A phenylalanine sits on a helix of the target, a helix-turn-helix type 11 domain-containing protein from Sphingomonadaceae, with an arginine one turn away and acidic residues nearby. The binder is a 122-residue nanobody. All structures and outcomes here are computed predictions, untested by experiment.

Target sequence: MLSEIERIFPTNCNNVKIDIAAIVLARKNRSALFNEQYFTNKFWDIILLLYSHEINDLPIDSSAIAKQLEMSRTSVLRYLTALVNDDIVCAYDLKEEDCFDLARDNLSLTRRGFENAGIIVEQTRKIFSTIPAI

Starting nanobody: QVQLQESGGGLVQAGGSLRLSCAASGRTEDLYSMGWFRQAPGKEREFVAAVKLVLDKTYNADSVKGRFTISRDNAKNTVSLQMNSLKPEDTAVYYCAASKKPGTNFENPNYWGQGTQVTVSS

This is the structural model for those sequences.
């Protein structure tokens, strides 16, 4: 896999400051962690926002997501519905499990969602650590 | 469908130490956190300590901070509570608990163990 990617996207030029082959490989590998549709900008922004809030122990609901990402509330709820149905997003507070209200409750990544997002975030961090300071 | 089994309770003199262990079995891959609660005779059950399994981030009740340390053992499904500088008021039944959902409030865990008695004599 990597050797074929390197043949198509060579990174042997000294003037190239970005390892394109590593970026392409990371993009190919991430589909094992999430459905490819979730790497469109809006799905991925929601996942990253929830990831950041979980790391900081900060609850967030659909209204705050809509405000922070400059999306309509209706659009955010549509994306969140897909993520909940695919077991990526869940309710933040456990005592509301039986009465989960996607429109009102605070939200978080599931354990699977958080772990898979973390793998991708770390892969991205490693790629950026090879880029000279800009 | 998670089962929790505590071990390590017993009788200890004030100032002594005990290490509790909790092993989880069943469908443990969905667990988000594990922790410990305790209930003294005539009192309500209270939070002691917890760990978020995905981050290894730990939380302690103020009453045990600095004395009790929760840790995750090398096995993914086991947590331990190291209890140092034990006092008679630490006497209680200690329950292992686990939760499937994220949250900063551990008041309503999904799963409970049977409990293990810790008695601290003066």
């Amino acid at each position: 896999m990597l050797s074929e990617i390197e043949r198509i996207f060579p990174t042997n030029c000294n003037n190239v400051k970005i390892d394109i082959a590593a970026i392409v490989l990371a993009r190919k590998n991430r589909s094992a962690l999430f459905n490819e549709q979730y790497f469109t900008n809006k799905f991925w922004d929601i996942i990253l926002l929830l990831y950041s809030h979980e790391i900081n122990d900060l609850p967030i609901d659909s209204s705050a997501i809509a405000k922070q990402l400059e999306m309509s509330r209706t659009s955010v709820l549509r994306y969140l519905t897909a993520l909940v149905n695919d077991d990526i997003v869940c309710a933040y507070d456990l005592k509301e499990e039986d009465c989960f209200d996607l429109a009102r409750d605070n939200l978080s990544l599931t354990r699977r969602g958080f772990e898979n997002a973390g793998i991708i975030v770390e892969q991205t961090r490693k790629i950026f650590s090879t880029i000279p300071a800009i | 469908q998670v089962q929790l089994q505590e071990s390590g309770g017993g009788l200890v003199q004030a100032g002594g130490s005990l290490r509790l262990s909790c092993a989880a079995s069943g469908r443990t891959e969905d667990l988000y956190s594990m922790g410990w609660f305790r209930q003294a005779p005539g009192k309500e059950r209270e939070f002691v300590a917890a760990v978020k399994l995905v981050l290894d981030k730990t939380y302690n009740a103020d009453s045990v901070k600095g004395r009790f340390t929760i840790s995750r053992d090398n096995a993914k499904n086991t947590v331990s509570l190291q209890m140092n500088s034990l006092k008679p008021e630490d006497t209680a039944v200690y329950y292992c608990a686990a939760s499937k959902k994220p949250g900063t409030n551990f008041e309503n865990p999904n799963y409970w163990g049977q409990g293990t008695q810790v008695t601290v004599s003066s």

Each chain is numbered sequentially, without an antibody numbering scheme. Every variant is built on the best design so far and compared with it.

Problem: Lys101 lies in the binder's CDR3. Its contacts are unknown, since the starting design cannot be placed reliably on the target. Is K101R a predicted upgrade?

Solution: Yes, an upgrade, and it is kept. Arg101 forms a salt bridge with the target's Glu97. The charge is unchanged, so arginine's longer reach and broader hydrogen-bonding head may be what helps.

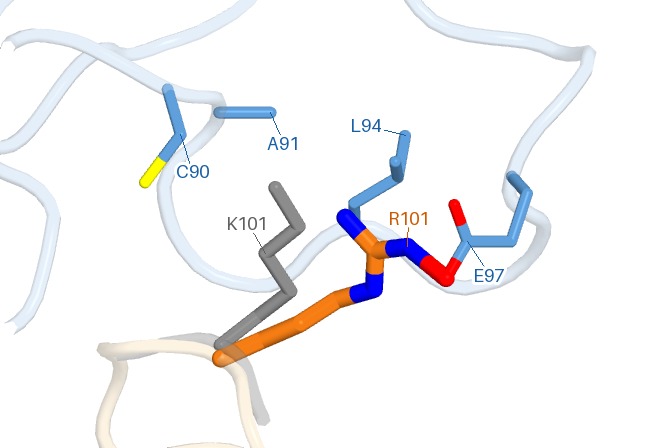
K101R near the target's Cys90, Ala91, Leu94 and Glu97, with the old side chain gray, the new one orange and target residues blue. Dashes in these pictures mark polar contacts in a single prediction; the description keeps to bonds found in a majority of the models.

Problem: The binder's Tyr32, in CDR1, hydrogen bonds to the target's Glu54 and rests against Glu54 and Arg111. True or false: Y32K weakens predicted binding.

Solution: True, it weakens, and the mutation is dropped. The pose becomes uncertain. Lysine could pair with Glu54, but it probably cannot replace the ring's packing.

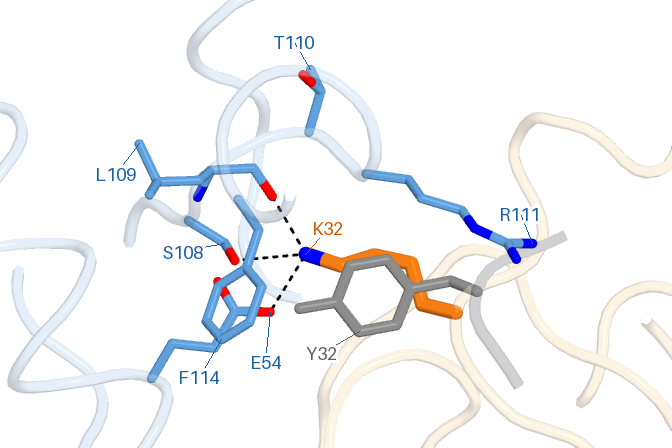
Y32K near the target's Glu54, Thr110, Arg111 and Phe114.

Problem: The binder's Leu31 (CDR1) hydrogen bonds through its backbone to the target's Arg111, while Val54 (CDR2) packs against the target's Arg111, Phe114 and Glu115. Evaluate the effect of L31D/V54N on predicted affinity.

Solution: Predicted affinity falls sharply, and both are discarded. No dependable pose remains. A polar asparagine may suit Phe114 poorly, but either mutation could be responsible.

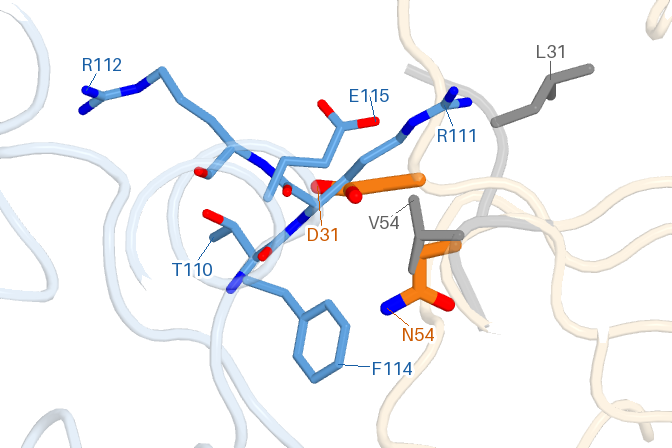
L31D/V54N laid onto the earlier pose, near the target's Arg111, Phe114 and Glu115.

Problem: The binder's Lys52 (CDR2) forms salt bridges with the target's Glu54 and Asp57, and Gly103 (CDR3) grazes the target's Tyr92 and Asp93. Is K52F/G103L predicted to bind more tightly or more loosely?

Solution: Much more loosely, so it is set aside. The binder has no clear placement. Phenylalanine cannot balance the acidic pair, and leucine may crowd the loop where glycine fits, though their effects cannot be separated.

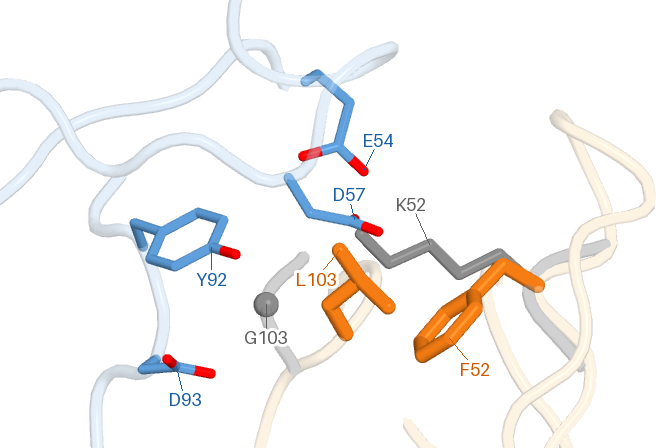
K52F/G103L laid onto the earlier pose, near the target's Glu54, Asp57, Tyr92 and Asp93.

Problem: The binder's Tyr32 still contacts the target's Glu54 and Arg111. Up, down or flat: predicted binding after Y32L?

Solution: Far down, and tyrosine stays. The pose is again unresolved. Neither lysine nor leucine substitutes, suggesting that this spot needs the flat ring, its hydroxyl or both.

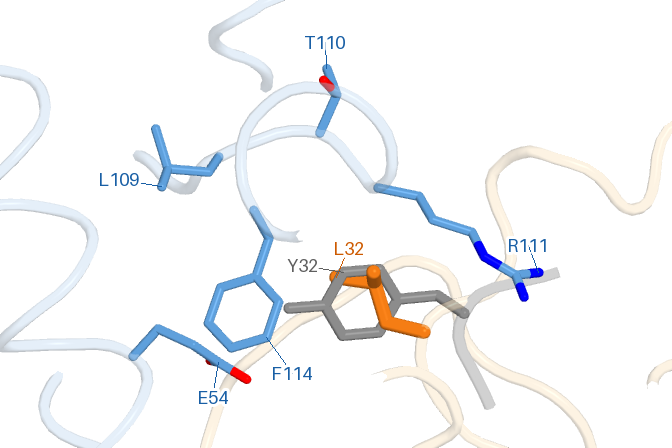
Y32L near the target's Glu54, Thr110, Arg111 and Phe114.

Problem: The binder's Lys57 (CDR2) forms a salt bridge with the target's Asp57 and hydrogen bonds to the backbone of its Ile55. The binder's Glu107 (CDR3) has no lasting contact. How does K57R/E107S affect the modelled bound state?

Solution: It is stabilised, and both carry forward. Arg57 keeps those interactions, packs on the target's Asp57 and also reaches the backbone of its Glu54. Ser107 makes a backbone hydrogen bond to the target's Asp93 and touches Lys95. Elsewhere the binder's Tyr32, Lys52 and Arg101 gain packing, while Pro102 and Thr104 lose contacts. Arginine's extra hydrogen bond donors and the removal of a negative charge near an acidic loop could both contribute.

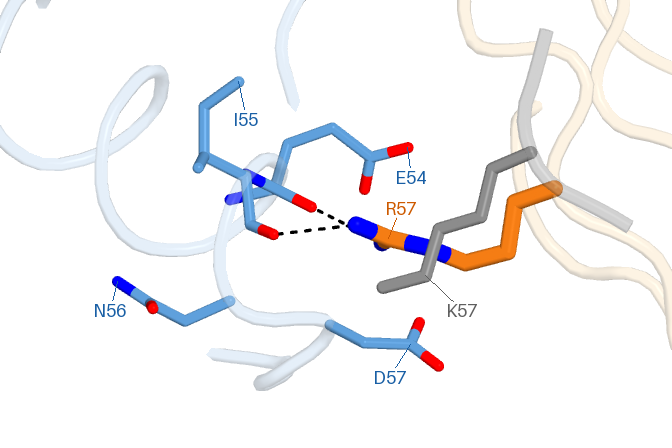
K57R near the target's Glu54, Ile55, Asn56 and Asp57.

Problem: The binder's Leu31 meets the target's Arg111 through a backbone hydrogen bond. Is L31I a predicted upgrade?

Solution: No, more of a sidegrade, and it is not adopted. Ile31 keeps the bond, as expected for a contact made by the main chain. The binder's Glu29 loses its backbone bond to Arg111, and Arg101 parts from the target's Tyr92 and Glu97, with no evident net cost.

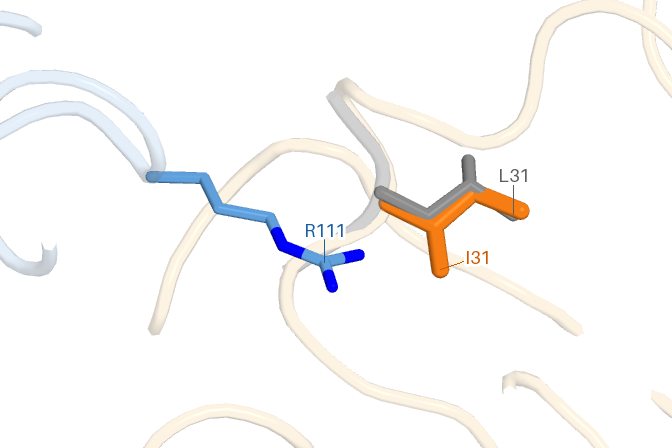
L31I beside the target's Arg111.

Problem: The binder's Leu55 (CDR2) nestles against the target's Glu54 and Phe114. True or false: L55F weakens predicted binding.

Solution: True, and severely, so leucine remains. No reliable pose emerges. Both side chains are hydrophobic, so the larger, rigid ring probably fits the space poorly.

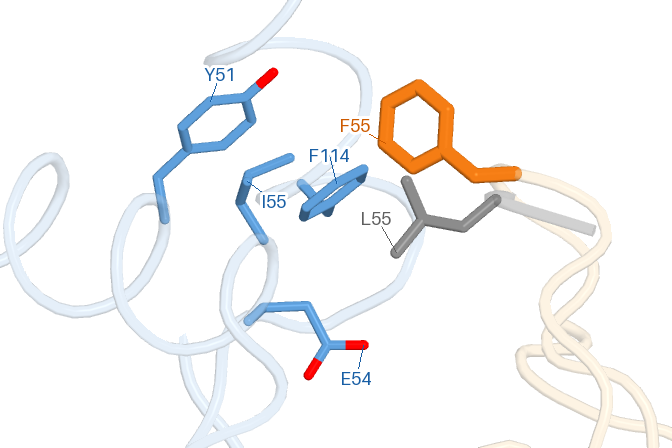
L55F laid onto the earlier pose, near the target's Tyr51, Glu54, Ile55 and Phe114.

Problem: The binder's Arg57 engages the target's Asp57 and the backbone of Glu54 and Ile55. The binder's Pro102 (CDR3) lies against the target's Tyr92 and Ser108. Evaluate the effect of R57A/P102A on predicted affinity.

Solution: Predicted affinity drops steeply, and the pair is rejected. The placement becomes uncertain. Alanine offers neither arginine's polar interactions nor proline's rigidity, and either loss might be enough.

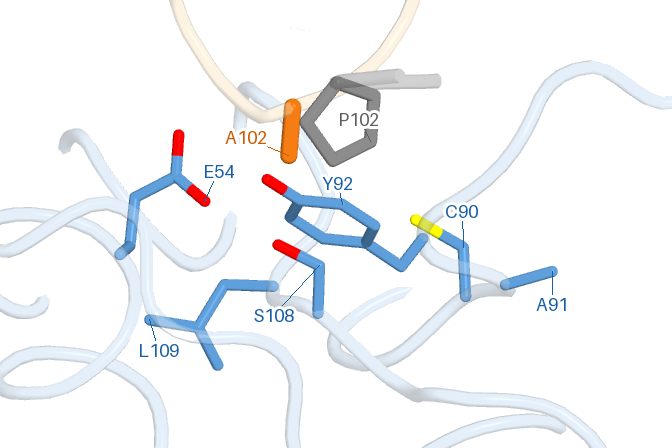
P102A near the target's Cys90, Ala91, Tyr92 and Ser108.

Problem: The binder's Phe106 (CDR3) only brushes the target's Asp93. Is F106V predicted to bind more tightly or more loosely?

Solution: Far more loosely, and it is dropped. The pose is no longer well defined. So slight a contact does not explain this; perhaps the ring supports the shape of CDR3.

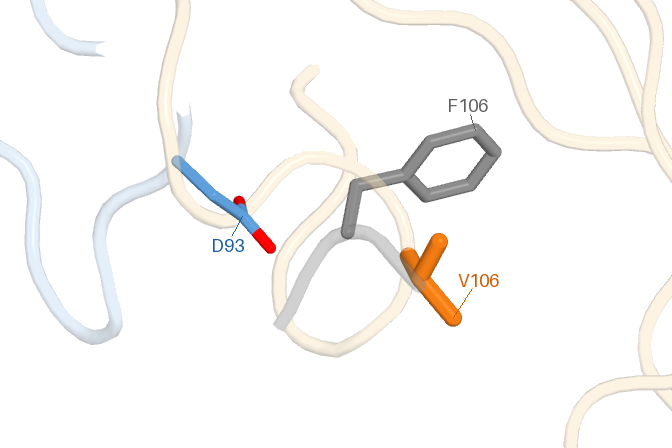
F106V laid onto the earlier pose, near the target's Asp93.

Problem: The binder's Leu31 retains its backbone bond to the target's Arg111. In CDR3, Asn108 touches the target's Lys95, and Pro109 has no consistent contact. Up, down or flat: predicted binding after L31I/N108S/P109F?

Solution: Up, and all three are kept. Ile31 preserves the bond, the binder's Ser108 packs on the target's Asp93, and Phe109 makes no stable contact. The binder's Glu29 loses its bond to Arg111, and Arg101 its salt bridge with Glu97. Since L31I alone was neutral, the gain probably involves the CDR3 mutations, perhaps through loop shape.

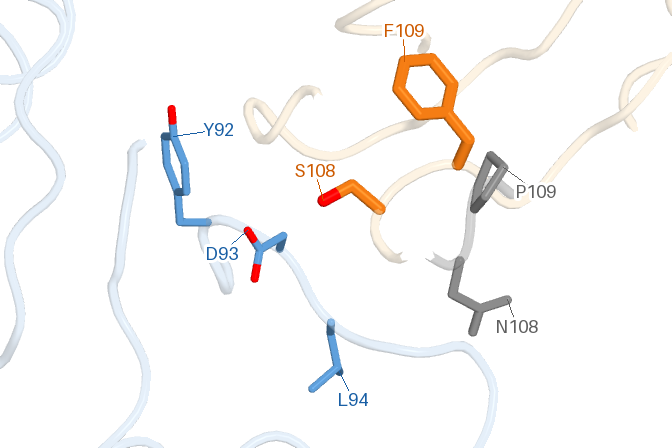
N108S/P109F, with the old binder laid onto the new pose, near the target's Tyr92, Asp93 and Leu94.

Problem: The binder's Tyr59 (CDR2) packs on and hydrogen bonds to the target's Asp57, while Asn105 (CDR3) hydrogen bonds to the target's Asp93. How does Y59D/N105W affect the modelled bound state?

Solution: It is strongly destabilised, and neither is retained. No trustworthy pose is found. Aspartate would face a like charge, and tryptophan may be too bulky beside Asp93, but neither is tested alone.

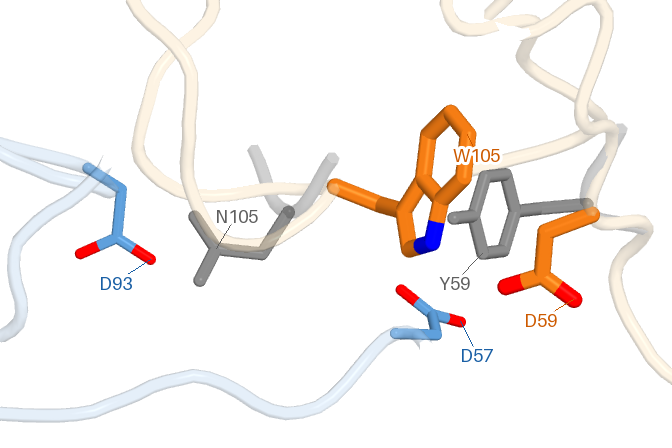
Y59D/N105W laid onto the earlier pose, near the target's Asp57 and Asp93.

Problem: The binder's Glu29 (CDR1) now just skims the target's Arg111, and Arg57 still holds the target's Asp57 and the neighbouring backbone. Is E29H/R57K a predicted upgrade?

Solution: No, a downgrade, so both are left behind. His29 gains a backbone hydrogen bond to Arg111, but Lys57 merely packs on the target's Asp57, without the salt bridge or hydrogen bonds. The binder's Leu55 also loses contact with the target's Glu54. This fits a preference for arginine at 57, although histidine may share the blame.

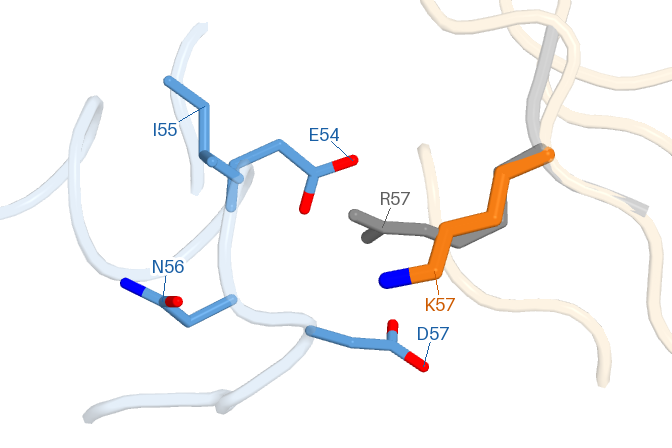
R57K near the target's Glu54, Ile55, Asn56 and Asp57.

Problem: The binder's Val54 leans on the target's Arg111 and Phe114, and the binder's Ser108 on the target's Asp93. True or false: V54Y/S108T weakens predicted binding.

Solution: True, by a wide margin, and the variant is discarded. The binder cannot be placed with confidence. Both side chains grow, so crowding at either position is plausible.

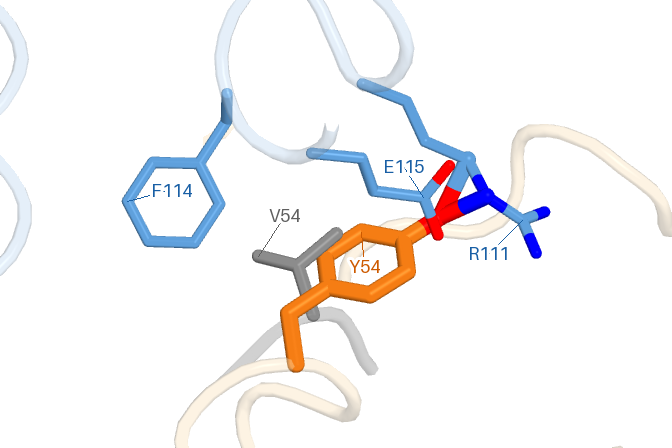
V54Y near the target's Arg111, Phe114 and Glu115.

Problem: The binder's Ile31 makes the backbone bond to the target's Arg111, and Ser33, also in CDR1, has no persistent contact. Evaluate the effect of I31F/S33T on predicted affinity.

Solution: Predicted affinity increases, and both are kept. Phe31 maintains the bond, and Thr33 gains no steady contact. Elsewhere the binder's Ser107 hydrogen bonds to the backbone of the target's Lys95, while Val54 leaves Arg111. The mutated residues' own contacts do not explain the gain.

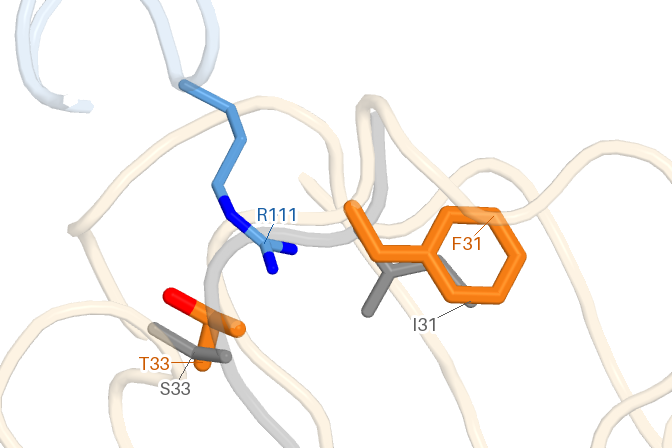
I31F/S33T beside the target's Arg111.

This variant is the best overall, with a confidently modelled interface and far better predicted binding than the start. It carries L31F/S33T/K57R/K101R/E107S/N108S/P109F.

Final nanobody: QVQLQESGGGLVQAGGSLRLSCAASGRTEDFYTMGWFRQAPGKEREFVAAVKLVLDRTYNADSVKGRFTISRDNAKNTVSLQMNSLKPEDTAVYYCAASKRPGTNFSSFNYWGQGTQVTVSS

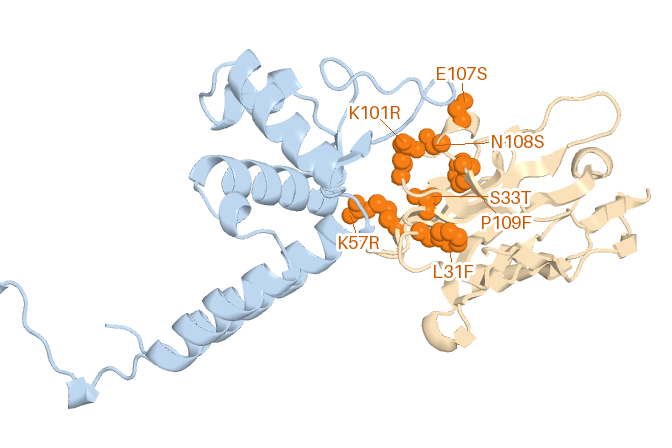
The final complex, with the target pale blue, the binder pale orange and side chains that differ from the start as orange spheres.

At the target's Glu54 and Asp57, the predictions favor positive charges and hydrogen bond donors: the binder's Lys52, Arg57, Tyr32 and Tyr59. Against the target's Phe114, they favor the modest aliphatic side chains of Val54 and Leu55. Binder position 31 reaches the target's Arg111 through its backbone and accepts leucine, isoleucine or phenylalanine.

Along the target's stretch from Ala91 to Glu96, they favor a close-fitting CDR3. The binder's Arg101 and Pro102 supply packing, Gly103 and Thr104 make backbone hydrogen bonds, and the small polar Asn105, Ser107 and Ser108 bond to Asp93 or the adjacent target backbone. Arg101's early salt bridge with Glu97 appears dispensable.

The clearest predicted mistakes to avoid are replacing the binder's Tyr32 with lysine or leucine, enlarging Leu55 to phenylalanine and shrinking Phe106 to valine. Paired mutations also argue, less certainly, against removing positive charge or adding negative charge opposite the acidic pair, and against adding bulk at binder positions 54, 103, 105 and 108.